Researcher: The target is a DUF5348 domain-containing protein from Oscillibacter: MREGILIPDMQSGRADIHFSSDDCYGGLHCGTTMDIWLNEQWVPTRIEMDSRGWFLVGVQIETLWGQRVRIRW

The starting nanobody, numbered sequentially along its chain, is: QVQLQESGGGLVQAGGSLRLSCAASGSLSNFIALGWYRQAPGKEREFVAAIILGVITKYADSVKGRFTISRDNAKNTVYLQMNSLKPEDTAVYYCAVEDSRNNQPGYWGQGTQVTVSS

The two are predicted to dock like this:
């Protein structure tokens, strides 16, 4: 599992995970599973896209971008 | 709502430098991402550079190592330092900000012309 920060990719319009410097996951797809760091614990989730944009399934968050996540890489 | 105004464009010889500025009427700290795009005649608008979450910078491959994006929160301004300019950098450059989950810029500036002569 590798930790990073959930970011928008302004070039492709996809969600992505920033690990360090120029190192990113490389564009997330709908159905991609990950853990989000919430309330001092890792919570399993999945990223999806609907007509309003990208979101994480089954979690309560005020903003998507900037969240600490980890993913099987 | 926010208004963006680009400045600093002009005519420059190949190998030269320019610094573009984008002044905002509202606080730039309220936006997820701030970026620069460009459009050459007869081409689609393309991504150039962005600052994401105030600290993460991204660049198109064609400008990496030559262009640097930065921002000055006190002046509410985003900059694009363009070095080692080439004729293919000739375009109208637009400042844009993103405020949504769909990763599309929500507000655009009017554009500033950059012309690089050989």
């Amino acid at each position: 599992m590798r930790e990073g920060i959930l970011i928008p990719d302004m070039q492709s319009g996809r969600a992505d995970i920033h690990f360090s410097s120029d190192d990113c996951y490389g564009g997330l797809h709908c159905g991609t599973t990950m853990d989000i760091w919430l309330n001092e614990q890792w919570v399993p989730t999945r990223i999806e896209m609907d007509s309003r944009g990208w979101f994480l399934v089954g979690v309560q968050i005020e903003t998507l971008w900037g969240q600490r996540v980890r993913i099987r890489w | 709502q926010v208004q963006l105004q680009e400045s600093g464009g002009g005519l420059v010889q190949a190998g030269g430098s320019l610094r573009l500025s984008c002044a905002a009427s509202g606080s730039l700290s309220n936006f997820i991402a701030l970026g620069w795009y460009r459009q050459a005649p007869g081409k689609e608008r393309e991504f150039v550079a962005a600052i994401i979450l105030g600290v993460i910078t991204k660049y198109a491959d064609s400008v990496k190592g030559r262009f640097t994006i930065s921002r000055d929160n006190a002046k509410n301004t985003v900059y694009l330092q363009m070095n080692s300019l080439k004729p293919e950098d000739t375009a109208v450059y637009y400042c844009a900000v993103e405020d949504s989950r769909n990763n599309q810029p929500g507000y655009w500036g009017q554009g500033t012309q950059v012309t690089v002569s050989s």

Every structure and binding outcome discussed here is a computational prediction, not a measurement.

What comes of I to F at position 32 in CDR1, with R to Y at position 101 in CDR3?

Modeller: Predicted binding is about the same, so the starting design stays as the reference. F32 keeps the target's W65 but trades P8 for T63. Y101 still lies against the target's R52, while giving up arginine's salt bridge to D50 and hydrogen bonds to W54. Those bonds may be dispensable, or the substitutions may offset each other.

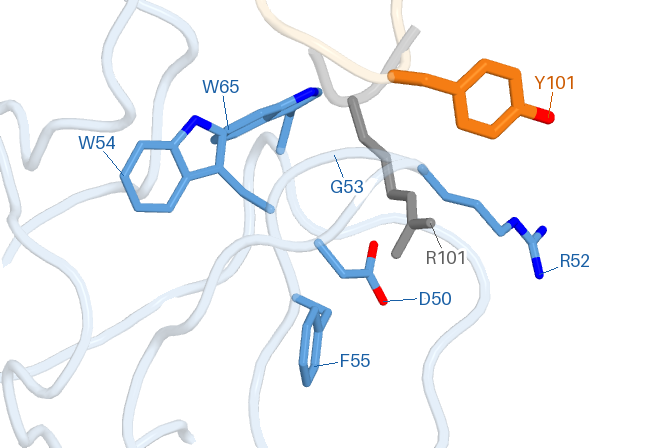
R to Y at position 101, old side chain gray and new orange, with the target's D50, R52 and W54 in blue. Here and below, any dashes link polar atoms that lie close in one sampled model; the text follows the consensus of the predictions, so the two can differ.

Researcher: And S to E at position 100 with N to S at position 103, both in CDR3?

Modeller: A large predicted gain, and this mutant becomes the reference. S100 only grazes the target's W65, whereas E100 rests on T63 and bonds backbone to backbone with L64. At 103, hydrogen bonding shifts from the target's G13 and R14 backbone to that of R14 and A15. The loop may sit more snugly, though neither substitution can be credited alone.

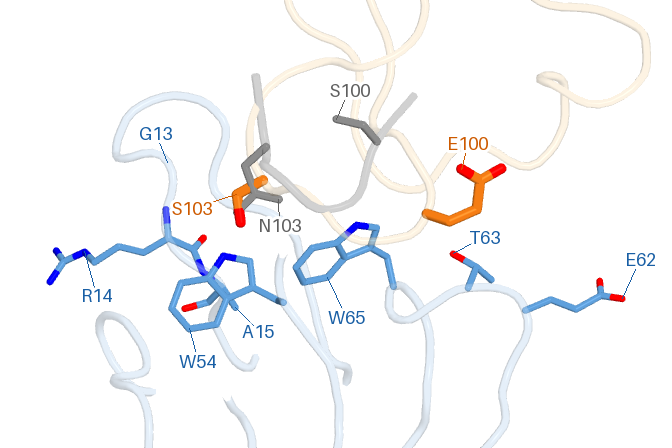
S to E at position 100 and N to S at position 103, with the target's R14, A15 and T63.

Researcher: What about I to N at position 52 in CDR2, with S to W at position 103?

Modeller: That is predicted to bind far worse. N52 keeps the target's I7 and adds P8, but W103 loses serine's hydrogen bonds and retains only the target's G13. The indole is probably too bulky here.

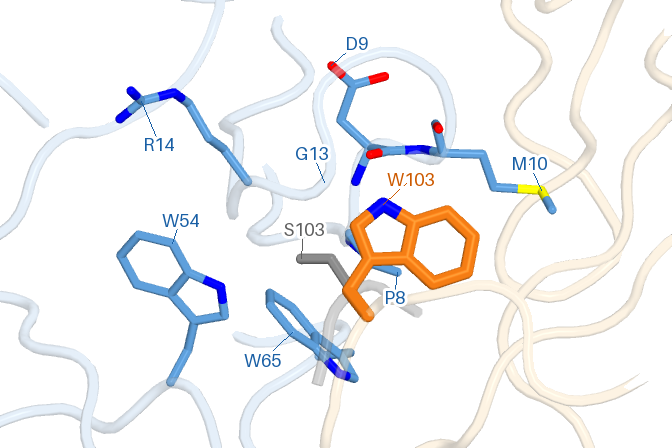
S to W at position 103, with the target's P8, G13 and R14.

Researcher: L to N at position 53 in CDR2, with R to E at position 101?

Modeller: A predicted loss. N53 gains a hydrogen bond to the target's H18 but leaves I5. E101 keeps just the backbone bond to the target's W54, and puts an acid where arginine pairs with D50, which may be unfavorable.

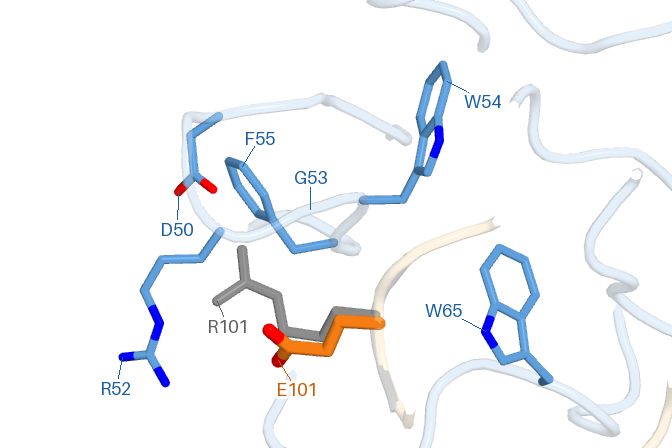
R to E at position 101, with the target's D50, R52 and W54.

Researcher: Within CDR2, how about L to F at position 53 and V to L at position 55?

Modeller: The predicted loss is large. F53 exchanges the target's H18 for W65 and G66, and L55 loses valine's faint touch on the target's H18 and S21. These contacts do not readily explain such a drop.

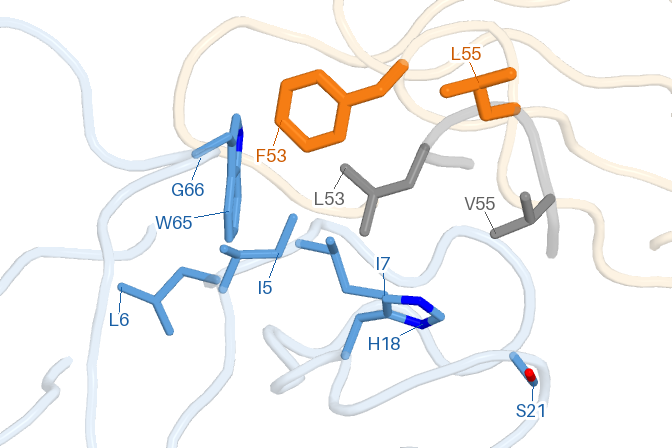
L to F at position 53 and V to L at position 55, with the target's H18, S21 and W65.

Researcher: In CDR3, E to V at position 98 and R to G at position 101?

Modeller: This mutant is predicted to bind better and becomes the reference. Where glutamate meets the target's P8 and W65, V98 meets P8 and M10, plausibly a better match of nonpolar surfaces. The binder's framework Y37 also settles against M10 and bonds to its backbone. G101 gives up the salt bridge but keeps the backbone bond to the target's W54, which needs no side chain.

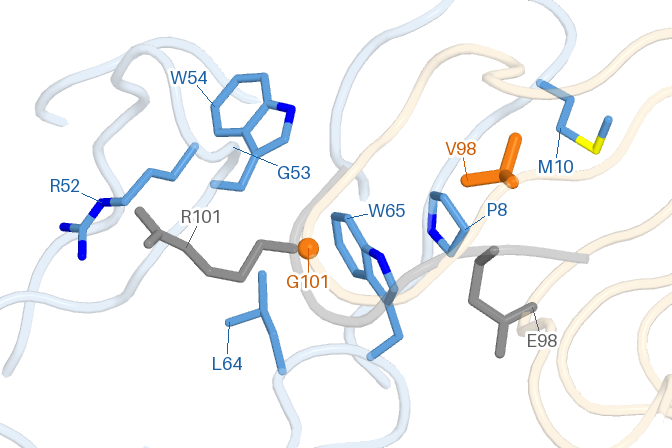
E to V at position 98 and R to G at position 101, with the target's P8, M10 and W54.

Researcher: Take A to M at position 50 in CDR2, with N to V at position 102 and Q to M at position 104 in CDR3.

Modeller: It is predicted to bind worse. Both CDR3 positions keep their contacts. M50 reaches the target's D9 as well as M10, but the binder's A33 loses M10 and its I52 loses P8, suggesting that the longer side chain crowds its neighbors.

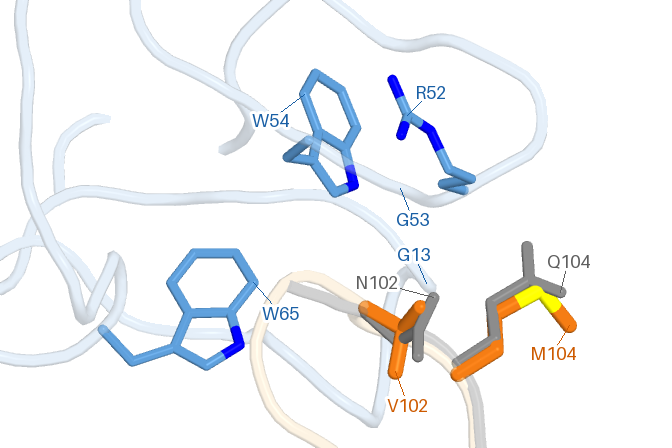
N to V at position 102 and Q to M at position 104, with the target's G13 and W65.

Researcher: I to F at position 56 in CDR2, with P to A at position 105 in CDR3?

Modeller: A predicted loss. F56 extends from the target's H18 to I5 and I7, while A105 loses a glancing contact with the target's M10. The contacts leave the loss unexplained, though proline's rigidity may matter to the loop.

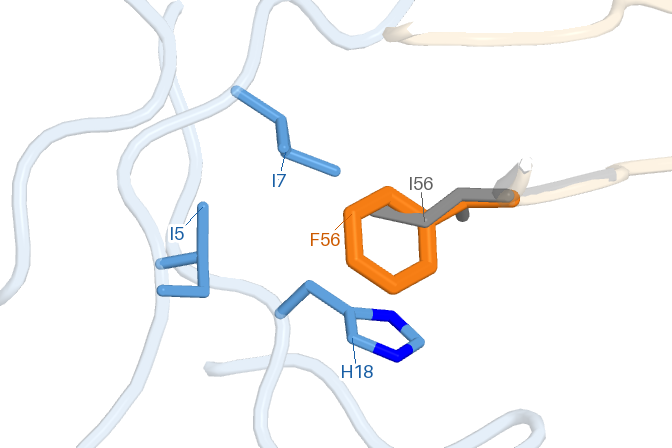
I to F at position 56, with the target's I5, I7 and H18.

Researcher: How do E to P at position 100 and Q to A at position 104 fare?

Modeller: The mutant is predicted to bind worse. E100 lies against the target's T63 and L64 and bonds to the L64 backbone, and proline keeps none of this. A104 also largely withdraws from the target's G13, so either could contribute.

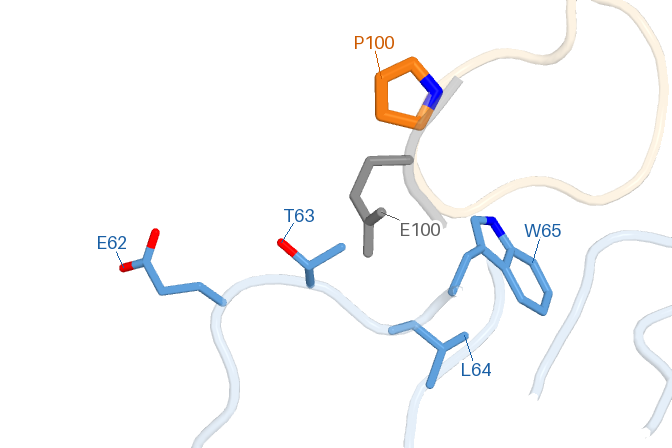
E to P at position 100, with the target's T63 and L64.

Researcher: And L to N at position 53, with A to P at position 96 and E to I at position 100 in CDR3?

Modeller: A large predicted loss. N53 swaps contact with the target's W65 and G66 for a hydrogen bond to H18. I100 keeps the target's T63 but loses L64, hydrogen bond included. P96 loses a marginal contact with the target's M10 and might distort the base of the loop.

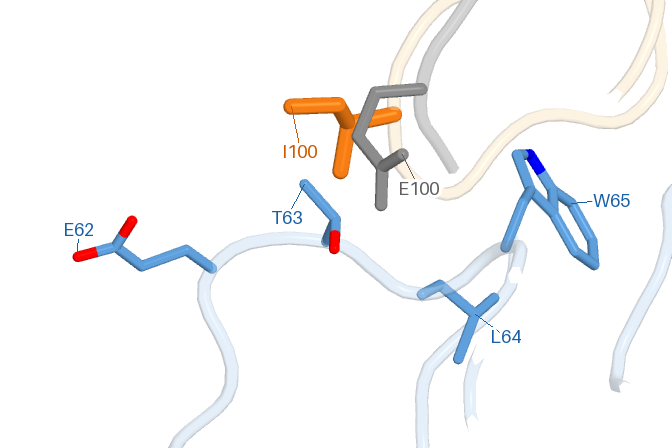
E to I at position 100, with the target's T63 and L64.

Researcher: Within CDR3, what of D to E at position 99, N to H at position 102 and Q to T at position 104?

Modeller: A predicted gain, making this the reference. Like the residues they replace, E99 skims the target's W65 and T104 sits on its G13. H102 keeps a backbone bond to the target's W65, and now also leans on R52 and bonds to its backbone. That is the likeliest source of the gain, though no mutant isolates it.

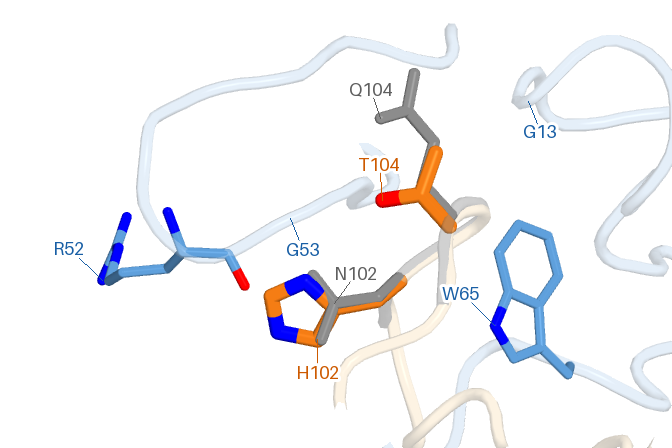
N to H at position 102 and Q to T at position 104, with the target's G13, R52 and W65.

Researcher: I to N at position 56, with S to Y at position 103?

Modeller: This is predicted to bind far worse. The nanobody cannot be placed reliably, so its new contacts are unknown. In the reference, I56 touches the target's H18, and S103 fits against P8 and R14, bonding to W54 and the G13 backbone. Tyrosine may overfill that space.

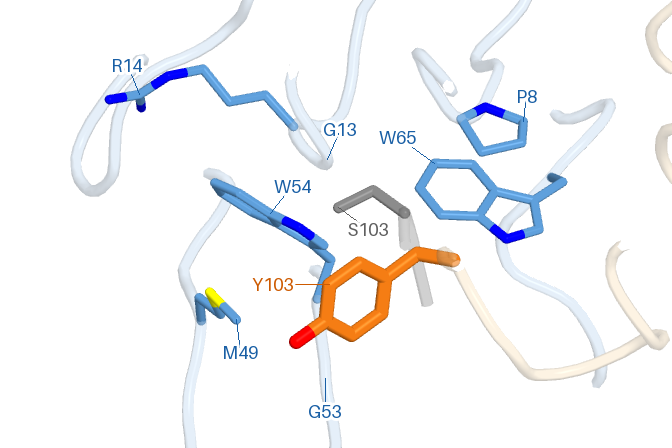
S to Y at position 103, with the target's P8, G13, R14 and W54.

Researcher: What about I to V at position 32 and G to Y at position 101?

Modeller: Predicted binding is essentially unchanged, and the reference stays. V32 holds the target's W65 but loses P8. Y101 preserves the backbone bond to the target's W54, touches L64 and bonds to the E62 backbone, without net benefit for the pair.

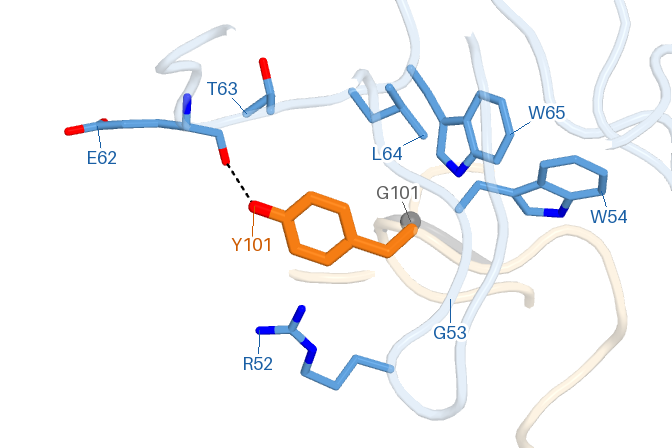
G to Y at position 101, with the target's W54, E62 and L64.

Researcher: In CDR1, F to Y at position 31 and L to V at position 34?

Modeller: No appreciable predicted change, so neither is kept. The binder's A33 loses the target's M10, but the substituted positions are peripheral: 31 has no lasting contact before or after, and 34 only brushes M10 either way.

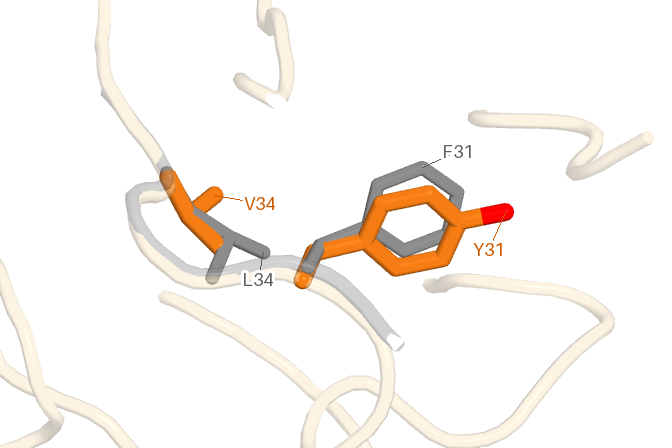
F to Y at position 31 and L to V at position 34, with no target residue near enough to draw.

Researcher: L to K at position 53, E to T at position 100 and G to L at position 101?

Modeller: That mutant is predicted to bind much worse. K53 retains the target's G66 but loses W65. T100 gives up the target's T63 and L64 for a backbone bond to W65. L101 keeps its bond to the target's W54, so the contacts point more toward the other two substitutions.

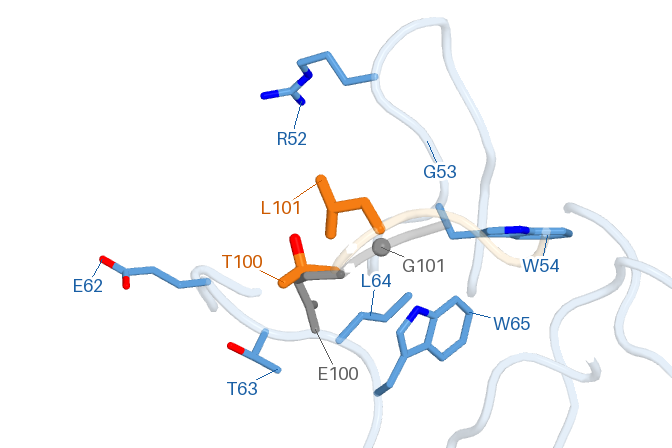
E to T at position 100 and G to L at position 101, with the target's W54, T63 and L64.

Researcher: A to I at position 50, with S to Q at position 103?

Modeller: A large predicted loss. Q103 still bonds to the target's G13 and W54 but leaves P8. I50 stays on the target's M10, yet the binder's A33 loses that contact, Y37 loses its hydrogen bond there, and I32 comes off P8. Added bulk may be prying the surfaces apart.

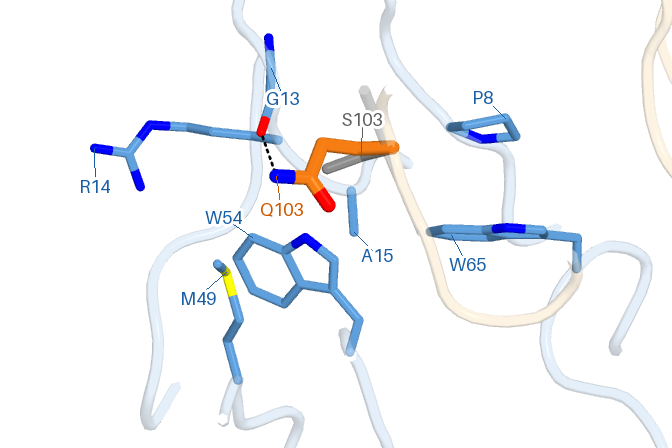
S to Q at position 103, with the target's P8, G13 and W54.

Researcher: And A to I at position 50 with L to F at position 34 instead?

Modeller: It is predicted to bind worse. F34 loses its light touch on the target's M10, while I50 keeps that contact and the binder's P105 gains it. The same losses recur at the binder's I32, A33 and Y37, implicating the shared isoleucine. The steeper drop with Q103 hints that glutamine carries its own cost.

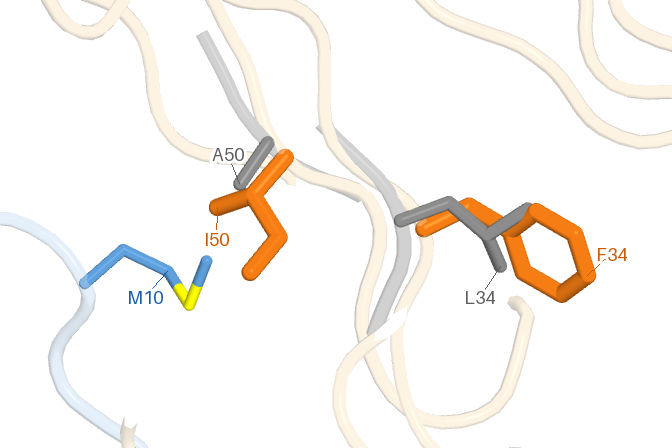
A to I at position 50 and L to F at position 34, with the target's M10.

Researcher: Which design is best overall?

Modeller: The reference carrying V98, E99, E100, G101, H102, S103 and T104, all in CDR3. It is predicted to bind far better than the start, with a confidently modelled interface: QVQLQESGGGLVQAGGSLRLSCAASGSLSNFIALGWYRQAPGKEREFVAAIILGVITKYADSVKGRFTISRDNAKNTVYLQMNSLKPEDTAVYYCAVVEEGHSTPGYWGQGTQVTVSS

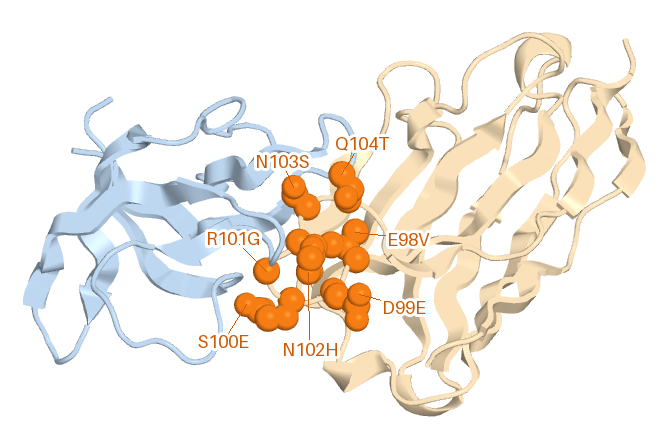
The final complex, target pale blue and binder pale orange, with side chains that differ from the start as orange spheres.

Researcher: So what does this target want from a binder?

Modeller: The predictions favor nonpolar cover for the target's I7, P8, M10 and W65, supplied by the binder's I32, A33, Y37, F47, A50, I52, L53 and V98, with I56 and K58 meeting the target's H18. In CDR3 they favor hydrogen bonds to the target's backbone: glutamate at 100 to L64, histidine at 102 to R52, and a small serine at 103 to G13. Glycine suffices at 101, whose backbone bonds to the target's W54.

Because substitutions come in groups, the cautions are inferences. The predictions argue against enlarging A50, putting bulky residues at 103, replacing L53 with polar or aromatic side chains, and giving up E100's hold on the target's L64. They favor a close fit around the target's P8 and M10 over simply adding contacts.